Scientist: The starting design is an antibody Fv against osmotically inducible protein C from Bacillales.

Target: MKDIGYTIDLPYGKLDISGDESAGFRPFQLLVSSIAVCSGGVFRNILDKKRISYKSINIEADVVRNEANVNEVTAVYLTFVIEGAQANVEKLEKALQLATKNCPIVQSVNKSINITETIKMI

Starting design: VH: EVQLVQSGAEVKKPGESLKISCKGSGYTFTSSAIGWVRQMPGKGLEWMGMIFPNTGTTRYSPSFQGQVTISADKSITTAYLQWSSLKASDTAMYYCAREVIIMGSFYFDPWGQGTLVTVSS VL: DIVMTQTPLSSPVTLGQPASISCRSSQSLSQSYDIKWLSWLQQRPGQPPRLLIYKASERFSGVPDRFSGSGAGTDFTLKISRVEAEDVGVYYCMQLLSVPDTFGGGTKVEIK

Predicted complex (target, then binder):
């Protein structure tokens, strides 16, 4: 054990994790990041299969925590900010809904965490 | 207190350049976008464009693309709106506003106090 | 571009009486989870705009409860239950779903 926090050896590299953000990423940040990246990866794959082009996709993630119960994560809001999409928002939203249903991480946690996924076109 | 403070009123002649500023304080400047809005005398609001200060990404309304340049300096938490050659039709009030996307909420708040630009010969 | 159409252009009202402002968008502003990308702004004479309502119906901090927003899809309404003298100004709807972010043409509320 390090002085504060832990180091995890993963195939890609080492990851420092700590409740103290000066010593590593906080655990809840990793939870939220895994939800966002999983959903985003599935979404990108669906857009590719539908041959919908775009310049970029960025995900803004916001977290609600319940102080009354050990600061548990109760909700995650993901806003998919899409630049230059060659489809209307309705088609993109349908693709996002499909991505949500096929995201293993979202499906693993959505019974205890309220996950909201929306699209902003830029 | 979250604030956007704009530079003072300007009186210019056609053909002159101008750069006006919008300084943000009381929040993390790179966590939100800054939008610019024109209001011609006696008219409504027109969205001109925006910048994401963290990446420098800019987007412009088609009506303003190529007419103005939007930029930001993160080190002094300031966004800019710039003309290389002003026209009399650029006479208007110009607002900056913070575009916030937080917790499934999206809104423009706060607004700057406005910068009156007058272009006349 | 999403076109925002406001009606009426002018709304003279007697003090203490209600006012109702309509906003129609050329595309739906509704998404899943009952999310709506519509805001209402107030601009008092000589002042910058200020936020009243976001997400179509959520009152921003410090906004009196006489202001309420409703609607979904392409049709949205701002209501002032009892107009006061300080409510004089121009009201704008604004969509934030898709760049360029666009405003309605504005509705002038005045006392008469």
């Amino acid at each position: 054990m390090k002085d504060i926090g832990y180091t995890i050896d993963l195939p890609y590299g080492k990851l420092d994790i700590s409740g103290d953000e000066s010593a590593g990423f906080r655990p809840f940040q990793l939870l939220v990041s895994s939800i966002a990246v999983c959903s985003g990866g599935v979404f990108r794959n669906i857009l590719d299969k539908k041959r919908i082009s775009y310049k970029s996709i960025n995900i803004e993630a916001d977290v609600v925590r319940n102080e009354a119960n050990v600061n548990e994560v109760t909700a995650v809001y993901l806003t998919f900010v899409i630049e230059g999409a060659q489809a209307n928002v309705e088609k993109l939203e349908k693709a996002l809904q499909l991505a949500t249903k096929n995201c293993p991480i979202v499906q693993s946690v959505n019974k205890s965490i309220n996950i909201t996924e929306t699209i902003k076109m830029i | 207190e979250v604030q956007l403070v704009q530079s003072g009123a300007e009186v210019k002649k056609p053909g002159e350049s101008l750069k006006i500023s919008c300084k943000g304080s009381g929040y993390t400047f790179t966590s939100s976008a800054i939008g610019w809005v024109r209001q011609m005398p006696g008219k409504g609001l027109e969205w001109m464009g925006m910048i994401f200060p963290n990446t420098g990404t800019t987007r412009y309304s088609p009506s303003f693309q190529g007419q103005v340049t939007i930029s930001a300096d993160k080190s002094i938490t300031t966004a800019y709106l710039q003309w290389s050659s002003l026209k009399a039709s650029d006479t208007a009030m110009y607002y900056c506003a913070r575009e916030v996307i937080i917790m499934g909420s999206f809104y423009f708040d706060p607004w700057g106090q406005g910068t009156l630009v007058t272009v006349s010969s | 571009d999403i076109v925002m159409t406001q009606t009426p252009l002018s709304s003279p009202v007697t003090l203490g009486q209600p006012a109702s402002i309509s906003c129609r968008s050329s595309q739906s502003l509704s998404q899943s989870y009952d999310i709506k990308w519509l805001s209402w702004l107030q601009q008092r004479p000589g002042q910058p705009p200020r936020l009243l309502i976001y997400k179509a119906s959520e009152r921003f901090s410090g906004v009196p409860d006489r202001f309420s927003g409703s609607g979904a899809g392409t049709d949205f309404t701002l209501k002032i239950s009892r107009v006061e003298a300080e409510d004089v100004g121009v009201y704008y709807c604004m969509q934030l779903l898709s760049v360029p972010d666009t405003f309605g043409g504005g509705t002038k509320v005045e006392i008469k």

How does it sit?

Colleague: All structures and binding effects here come from computer prediction, not laboratory measurement. H: and L: mark the binder's heavy and light chains, each numbered sequentially, and unprefixed residues are the target's.

The light chain lies along the target's last strand. In CDR-L3, L:L97 and L:V99 form backbone hydrogen bonds with M121, while CDR-L1 covers T116 through K120 and reaches helix residues E93 and Q97. H:E99 and L:D101 form salt bridges with K120. CDR-H2 holds I122, and CDR-H3 meets T79 and the strand around D62.

Scientist: What does L:S98D do in CDR-L3?

Colleague: It is predicted to bind worse, so the parent stays. Serine rests against M121, whereas the mutant has no reliable placement. A carboxylate may be unwelcome beside that nonpolar side chain.

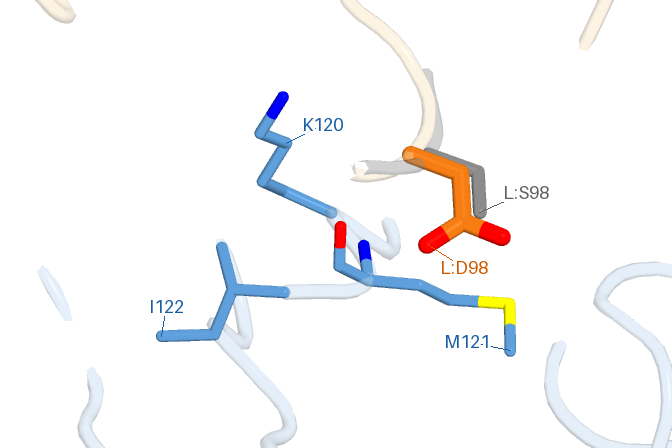
L:S98D beside K120, M121 and I122, with the old side chain gray, the new one orange and target residues blue. Throughout, dashed lines are the polar contacts of just the one model drawn; the description keeps to bonds found in a majority of the models.

Scientist: And H:M103R, L:Q31E and L:I35L together?

Colleague: The calculation disfavors them, and the set is dropped. In the parent, H:M103 lies across D62 to V64, L:Q31 touches E93 and hydrogen-bonds to the I119 backbone, and L:I35 meets T118. The mutant's position is uncertain. Glutamate might repel E93, but no single change can be blamed.

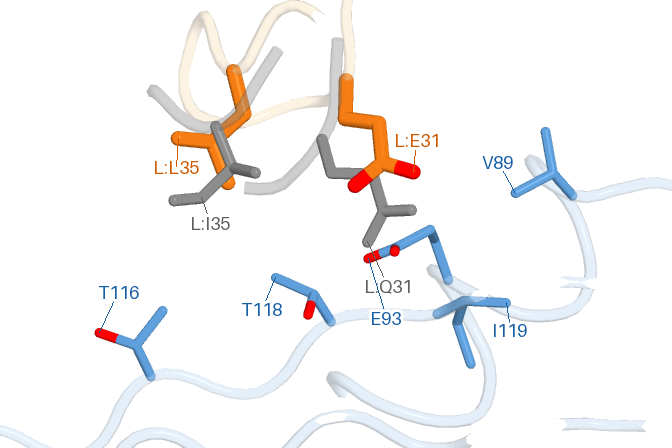
L:Q31E and L:I35L near E93, T118 and I119.

Scientist: What about L:L96Q, L:L97E and L:D101Y, all in CDR-L3?

Colleague: Predicted binding is worse, leaving the parent in place. Originally, the L:L96 backbone and the L:D101 carboxylate hold K120, and L:L97 leans on V89. No dependable complex emerges for the mutant. Charge beside V89 or bulk beside K120 could contribute.

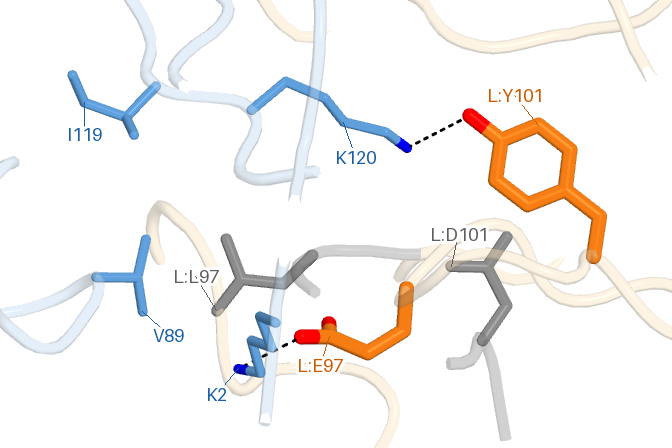
L:L97E and L:D101Y with V89, I119 and K120.

Scientist: How does H:M103R fare alone?

Colleague: It is predicted to bind better and becomes the parent. This CDR-H3 arginine keeps methionine's backbone hydrogen bond to D62 and its contact with V64, trades V63 for Y77, and adds a salt bridge to D62. A long chain with a positive tip plausibly suits an acid among nonpolar neighbors. That points to the light-chain changes as the problem in the earlier combination.

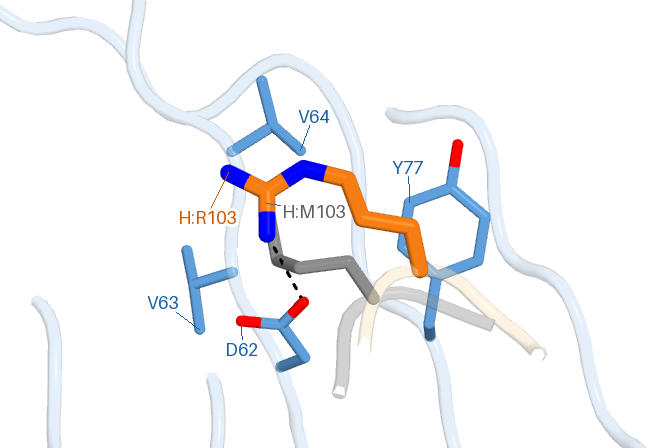
H:M103R among D62, V63, V64 and Y77.

Scientist: What happens with L:W37F in CDR-L1?

Colleague: The calculation favors it, and it is carried forward. Tryptophan lies against I119 and K120, while the smaller phenylalanine meets T118. The H:G104 backbone gains a hydrogen bond to T118, and L:I35 reaches T116. Meanwhile H:I101 leaves T79, and H:R103 loses its salt bridge and V64 contact. The smaller ring may let the loops settle better on the last strand.

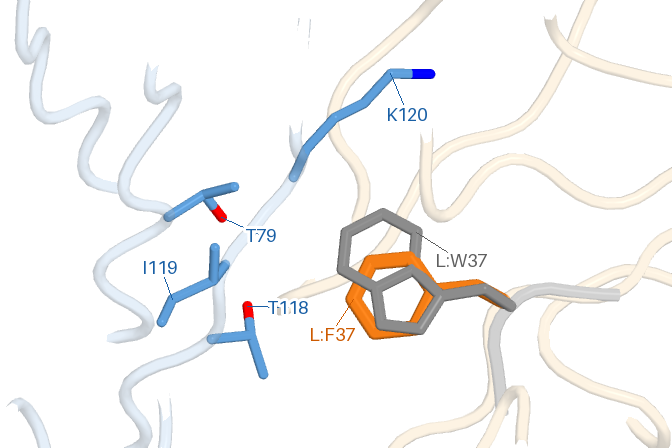
L:W37F with T118, I119 and K120.

Scientist: And L:D101S?

Colleague: Predicted binding is about the same, so aspartate stays. Serine only grazes K120, giving up the salt bridge, while H:R103 regains V64. That bridge seems dispensable, perhaps because H:E99 also pairs with K120.

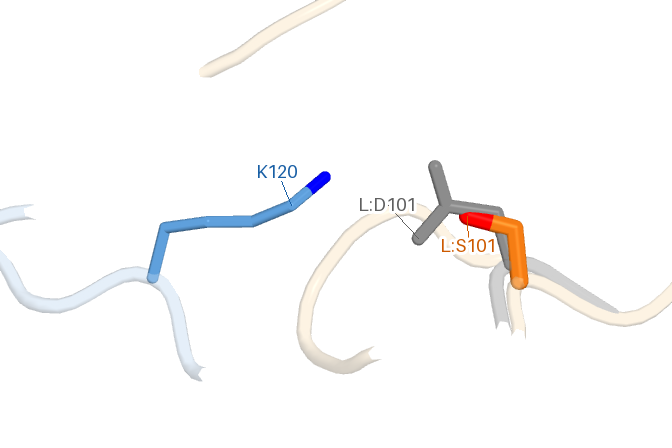
L:D101S beside K120.

Scientist: What does L:Q31K do?

Colleague: This mutant is predicted to bind far worse and is discarded. Glutamine fits among E93, T118 and I119, hydrogen-bonding to the I119 backbone. With lysine, the binder cannot be placed with confidence. Despite the nearby acid, this site may be too enclosed for a charged group.

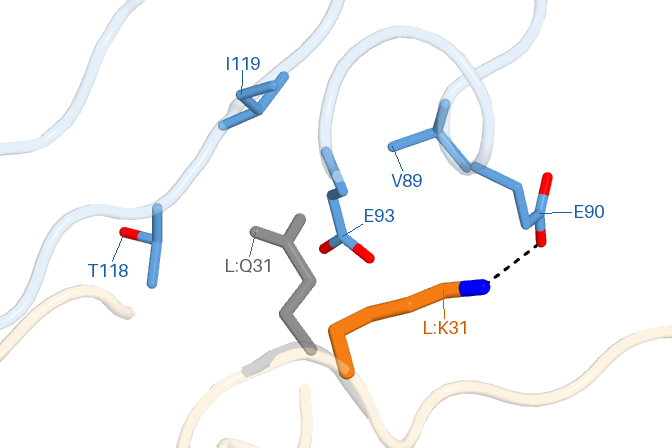
L:Q31K near E90, E93, T118 and I119.

Scientist: How about H:T55D in CDR-H2?

Colleague: It is strongly disfavored by the calculation, and threonine remains. That threonine has no consistent contact with the target, and the mutant has no trustworthy arrangement, so the contacts do not explain the result.

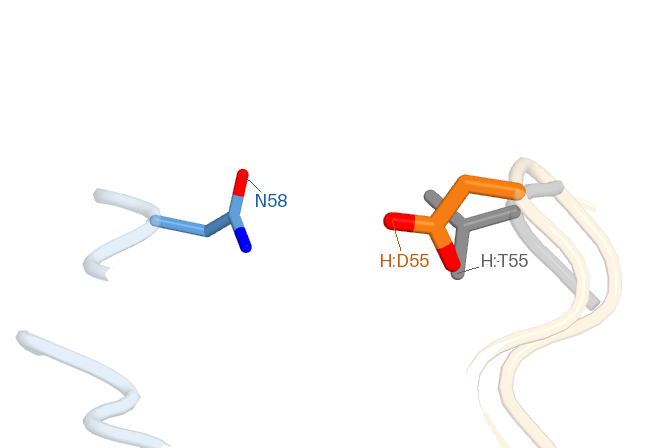
H:T55D with target residue N58.

Scientist: What of L:Q31Y, L:S32N and L:L96T?

Colleague: Together they are predicted to bind far worse, and none is kept. The parent has hydrogen bonds from L:Q31 to I119, from L:S32 to E93 and Q97, and from the L:L96 backbone to K120. How the mutant sits is unresolved. Larger CDR-L1 side chains might crowd the helix, though the effects cannot be separated.

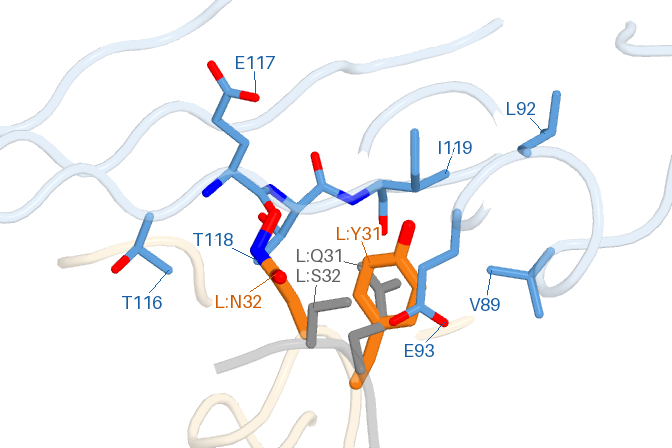
L:Q31Y and L:S32N near E93, E117, T118 and I119.

Scientist: And L:L97I?

Colleague: The calculation finds little difference, so leucine stays. Isoleucine preserves both the V89 contact and the backbone pairing with M121, although L:S98 slips off M121. Either branched nonpolar side chain appears to serve.

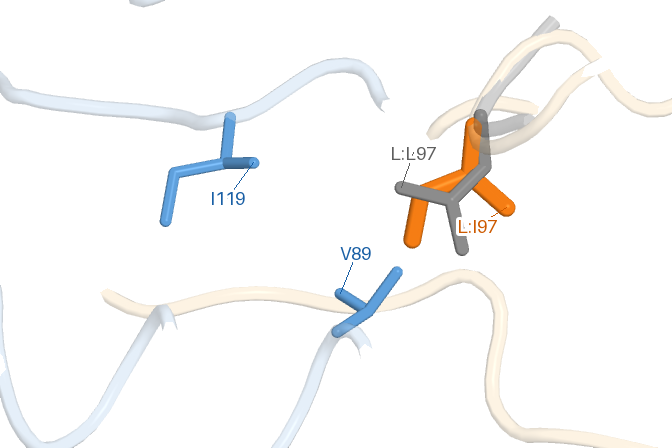
L:L97I beside V89 and I119.

Scientist: How does L:Q31L compare?

Colleague: It is predicted to bind about as well as the parent, which is retained. Leucine touches E93 but gives up T118 and I119, including the hydrogen bond. Elsewhere, H:I101 moves from E60 to T79 and H:R103 recovers its salt bridge and V64, while H:G104 loses T118 and L:I35 loses T116. These shifts may offset each other. Lysine's penalty therefore probably involves more than a missing hydrogen bond.

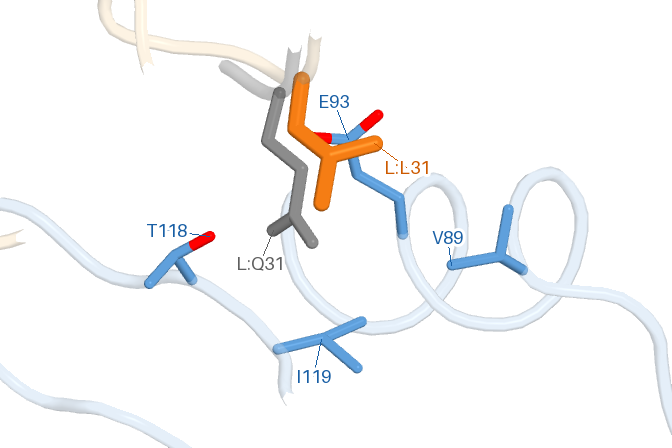
L:Q31L with V89, E93, T118 and I119.

Scientist: What about H:R103M, H:G104M and L:Y33H?

Colleague: The calculation strongly disfavors this mutant, so the parent stands. H:M103 keeps the backbone bond to D62 but has no charge to offer it. H:M104 replaces glycine's backbone bond to T118 with contacts to Y77, T116 and T118. L:H33 retains tyrosine's T116 contact but not E117. Although H:R59 and H:I101 gain contacts, L:I35 leaves T116, L:F37 leaves T118 and L:S98 leaves M121. Bulk replacing H:G104 may displace the light chain, but the changes are confounded.

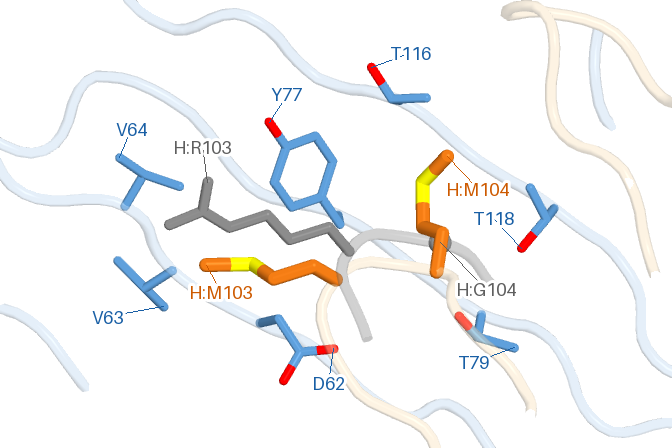
H:R103M and H:G104M near D62, V64, Y77, T116 and T118.

Scientist: And H:G104Q by itself?

Colleague: It is predicted to bind worse, so glycine stays. Glutamine touches Y77 and T118 and hydrogen-bonds to T116, while H:R103 regains its salt bridge and L:Y33 bonds to E117. However, the backbone bond to T118 goes, H:I101 leaves E60, and again L:I35 loses T116 and L:F37 loses T118. Both larger residues seem to compete with CDR-L1 for the same surface.

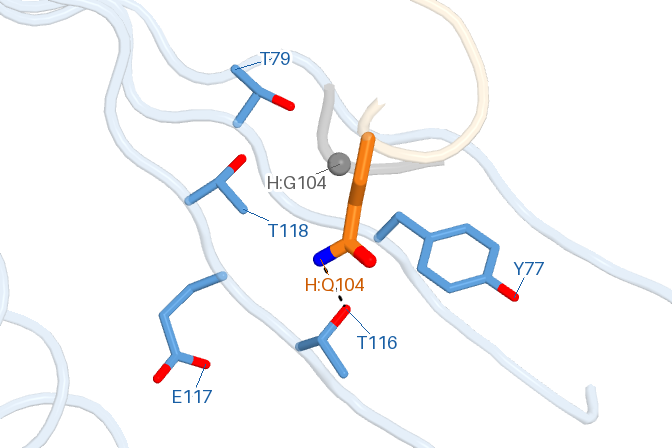
H:G104Q with Y77, T116 and T118.

Scientist: What does L:Y33R do?

Colleague: Predicted binding is essentially unchanged, and tyrosine is kept. Its ring lies on T116 and E117, whereas arginine hydrogen-bonds to N114, T116 and the I115 backbone. Next door, L:S32 exchanges its side-chain bonds to E93 and Q97 for the E117 backbone. Gains on the strand may cancel losses on the helix.

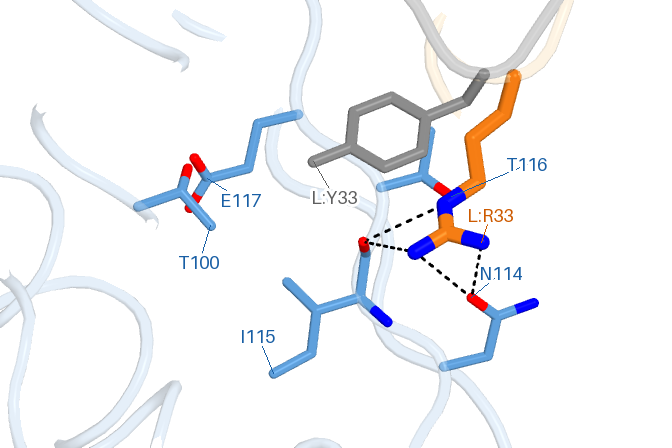
L:Y33R near N114, I115, T116 and E117.

Scientist: How about H:I101Y, H:I102H and L:D101E?

Colleague: This mutant is favored by the calculation and becomes the parent. Where H:I101 touches only E60, tyrosine spreads over E60, A61, D62, Y77 and T79, hydrogen-bonding to the Y77 and T79 backbones and the T79 side chain. H:H102 only brushes D62, as isoleucine does, and L:E101 maintains the K120 salt bridge. H:R103 regains its salt bridge and V64, and H:R59 reaches E83, while H:G104 loses its T118 bond and L:S98 leaves M121. Tyrosine's broad ring and hydroxyl look well suited to this sheet, but no mutant isolates their contribution.

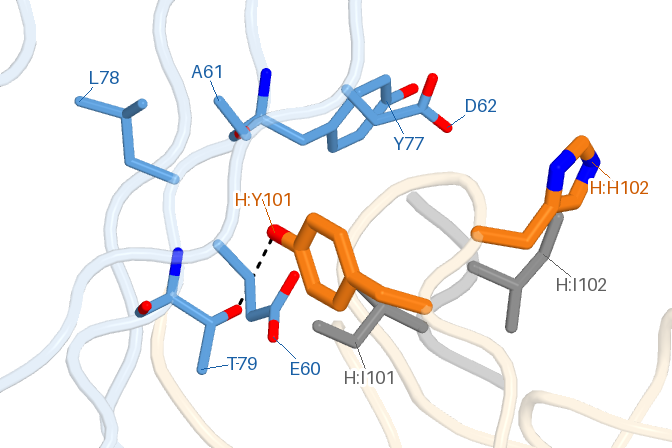
H:I101Y and H:I102H with E60, D62, Y77 and T79.

Scientist: Which design is best overall?

Colleague: The one carrying H:I101Y, H:I102H, H:M103R, L:W37F and L:D101E. It is predicted to bind far better than the start, with a confidently modelled interface.

Final design: VH: EVQLVQSGAEVKKPGESLKISCKGSGYTFTSSAIGWVRQMPGKGLEWMGMIFPNTGTTRYSPSFQGQVTISADKSITTAYLQWSSLKASDTAMYYCAREVYHRGSFYFDPWGQGTLVTVSS VL: DIVMTQTPLSSPVTLGQPASISCRSSQSLSQSYDIKFLSWLQQRPGQPPRLLIYKASERFSGVPDRFSGSGAGTDFTLKISRVEAEDVGVYYCMQLLSVPETFGGGTKVEIK

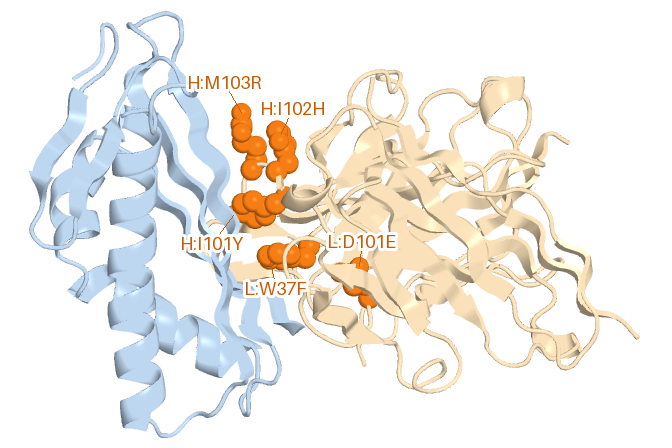
The whole final complex, with the target pale blue, the binder pale orange and side chains that differ from the start as orange spheres.

Scientist: So what does this target want from a binder?

Colleague: The predictions favor a hold along its last strand: backbone pairing from L:L97 and L:V99 to M121, H:F52 and H:R59 around I122, and an acid facing K120. H:E99 supplies one, and light position 101 tolerates serine. L:S32 offers a small polar link to the helix.

They also favor arginine at heavy position 103 beside D62, phenylalanine over tryptophan at light position 37 and, within a combination, tyrosine at heavy position 101. Light position 31 accepts glutamine or leucine, 33 tyrosine or arginine, and 97 leucine or isoleucine.

They disfavor lysine replacing L:Q31, aspartate replacing L:S98 or H:T55, and bulk replacing H:G104, where new contacts appear to come at the light chain's expense.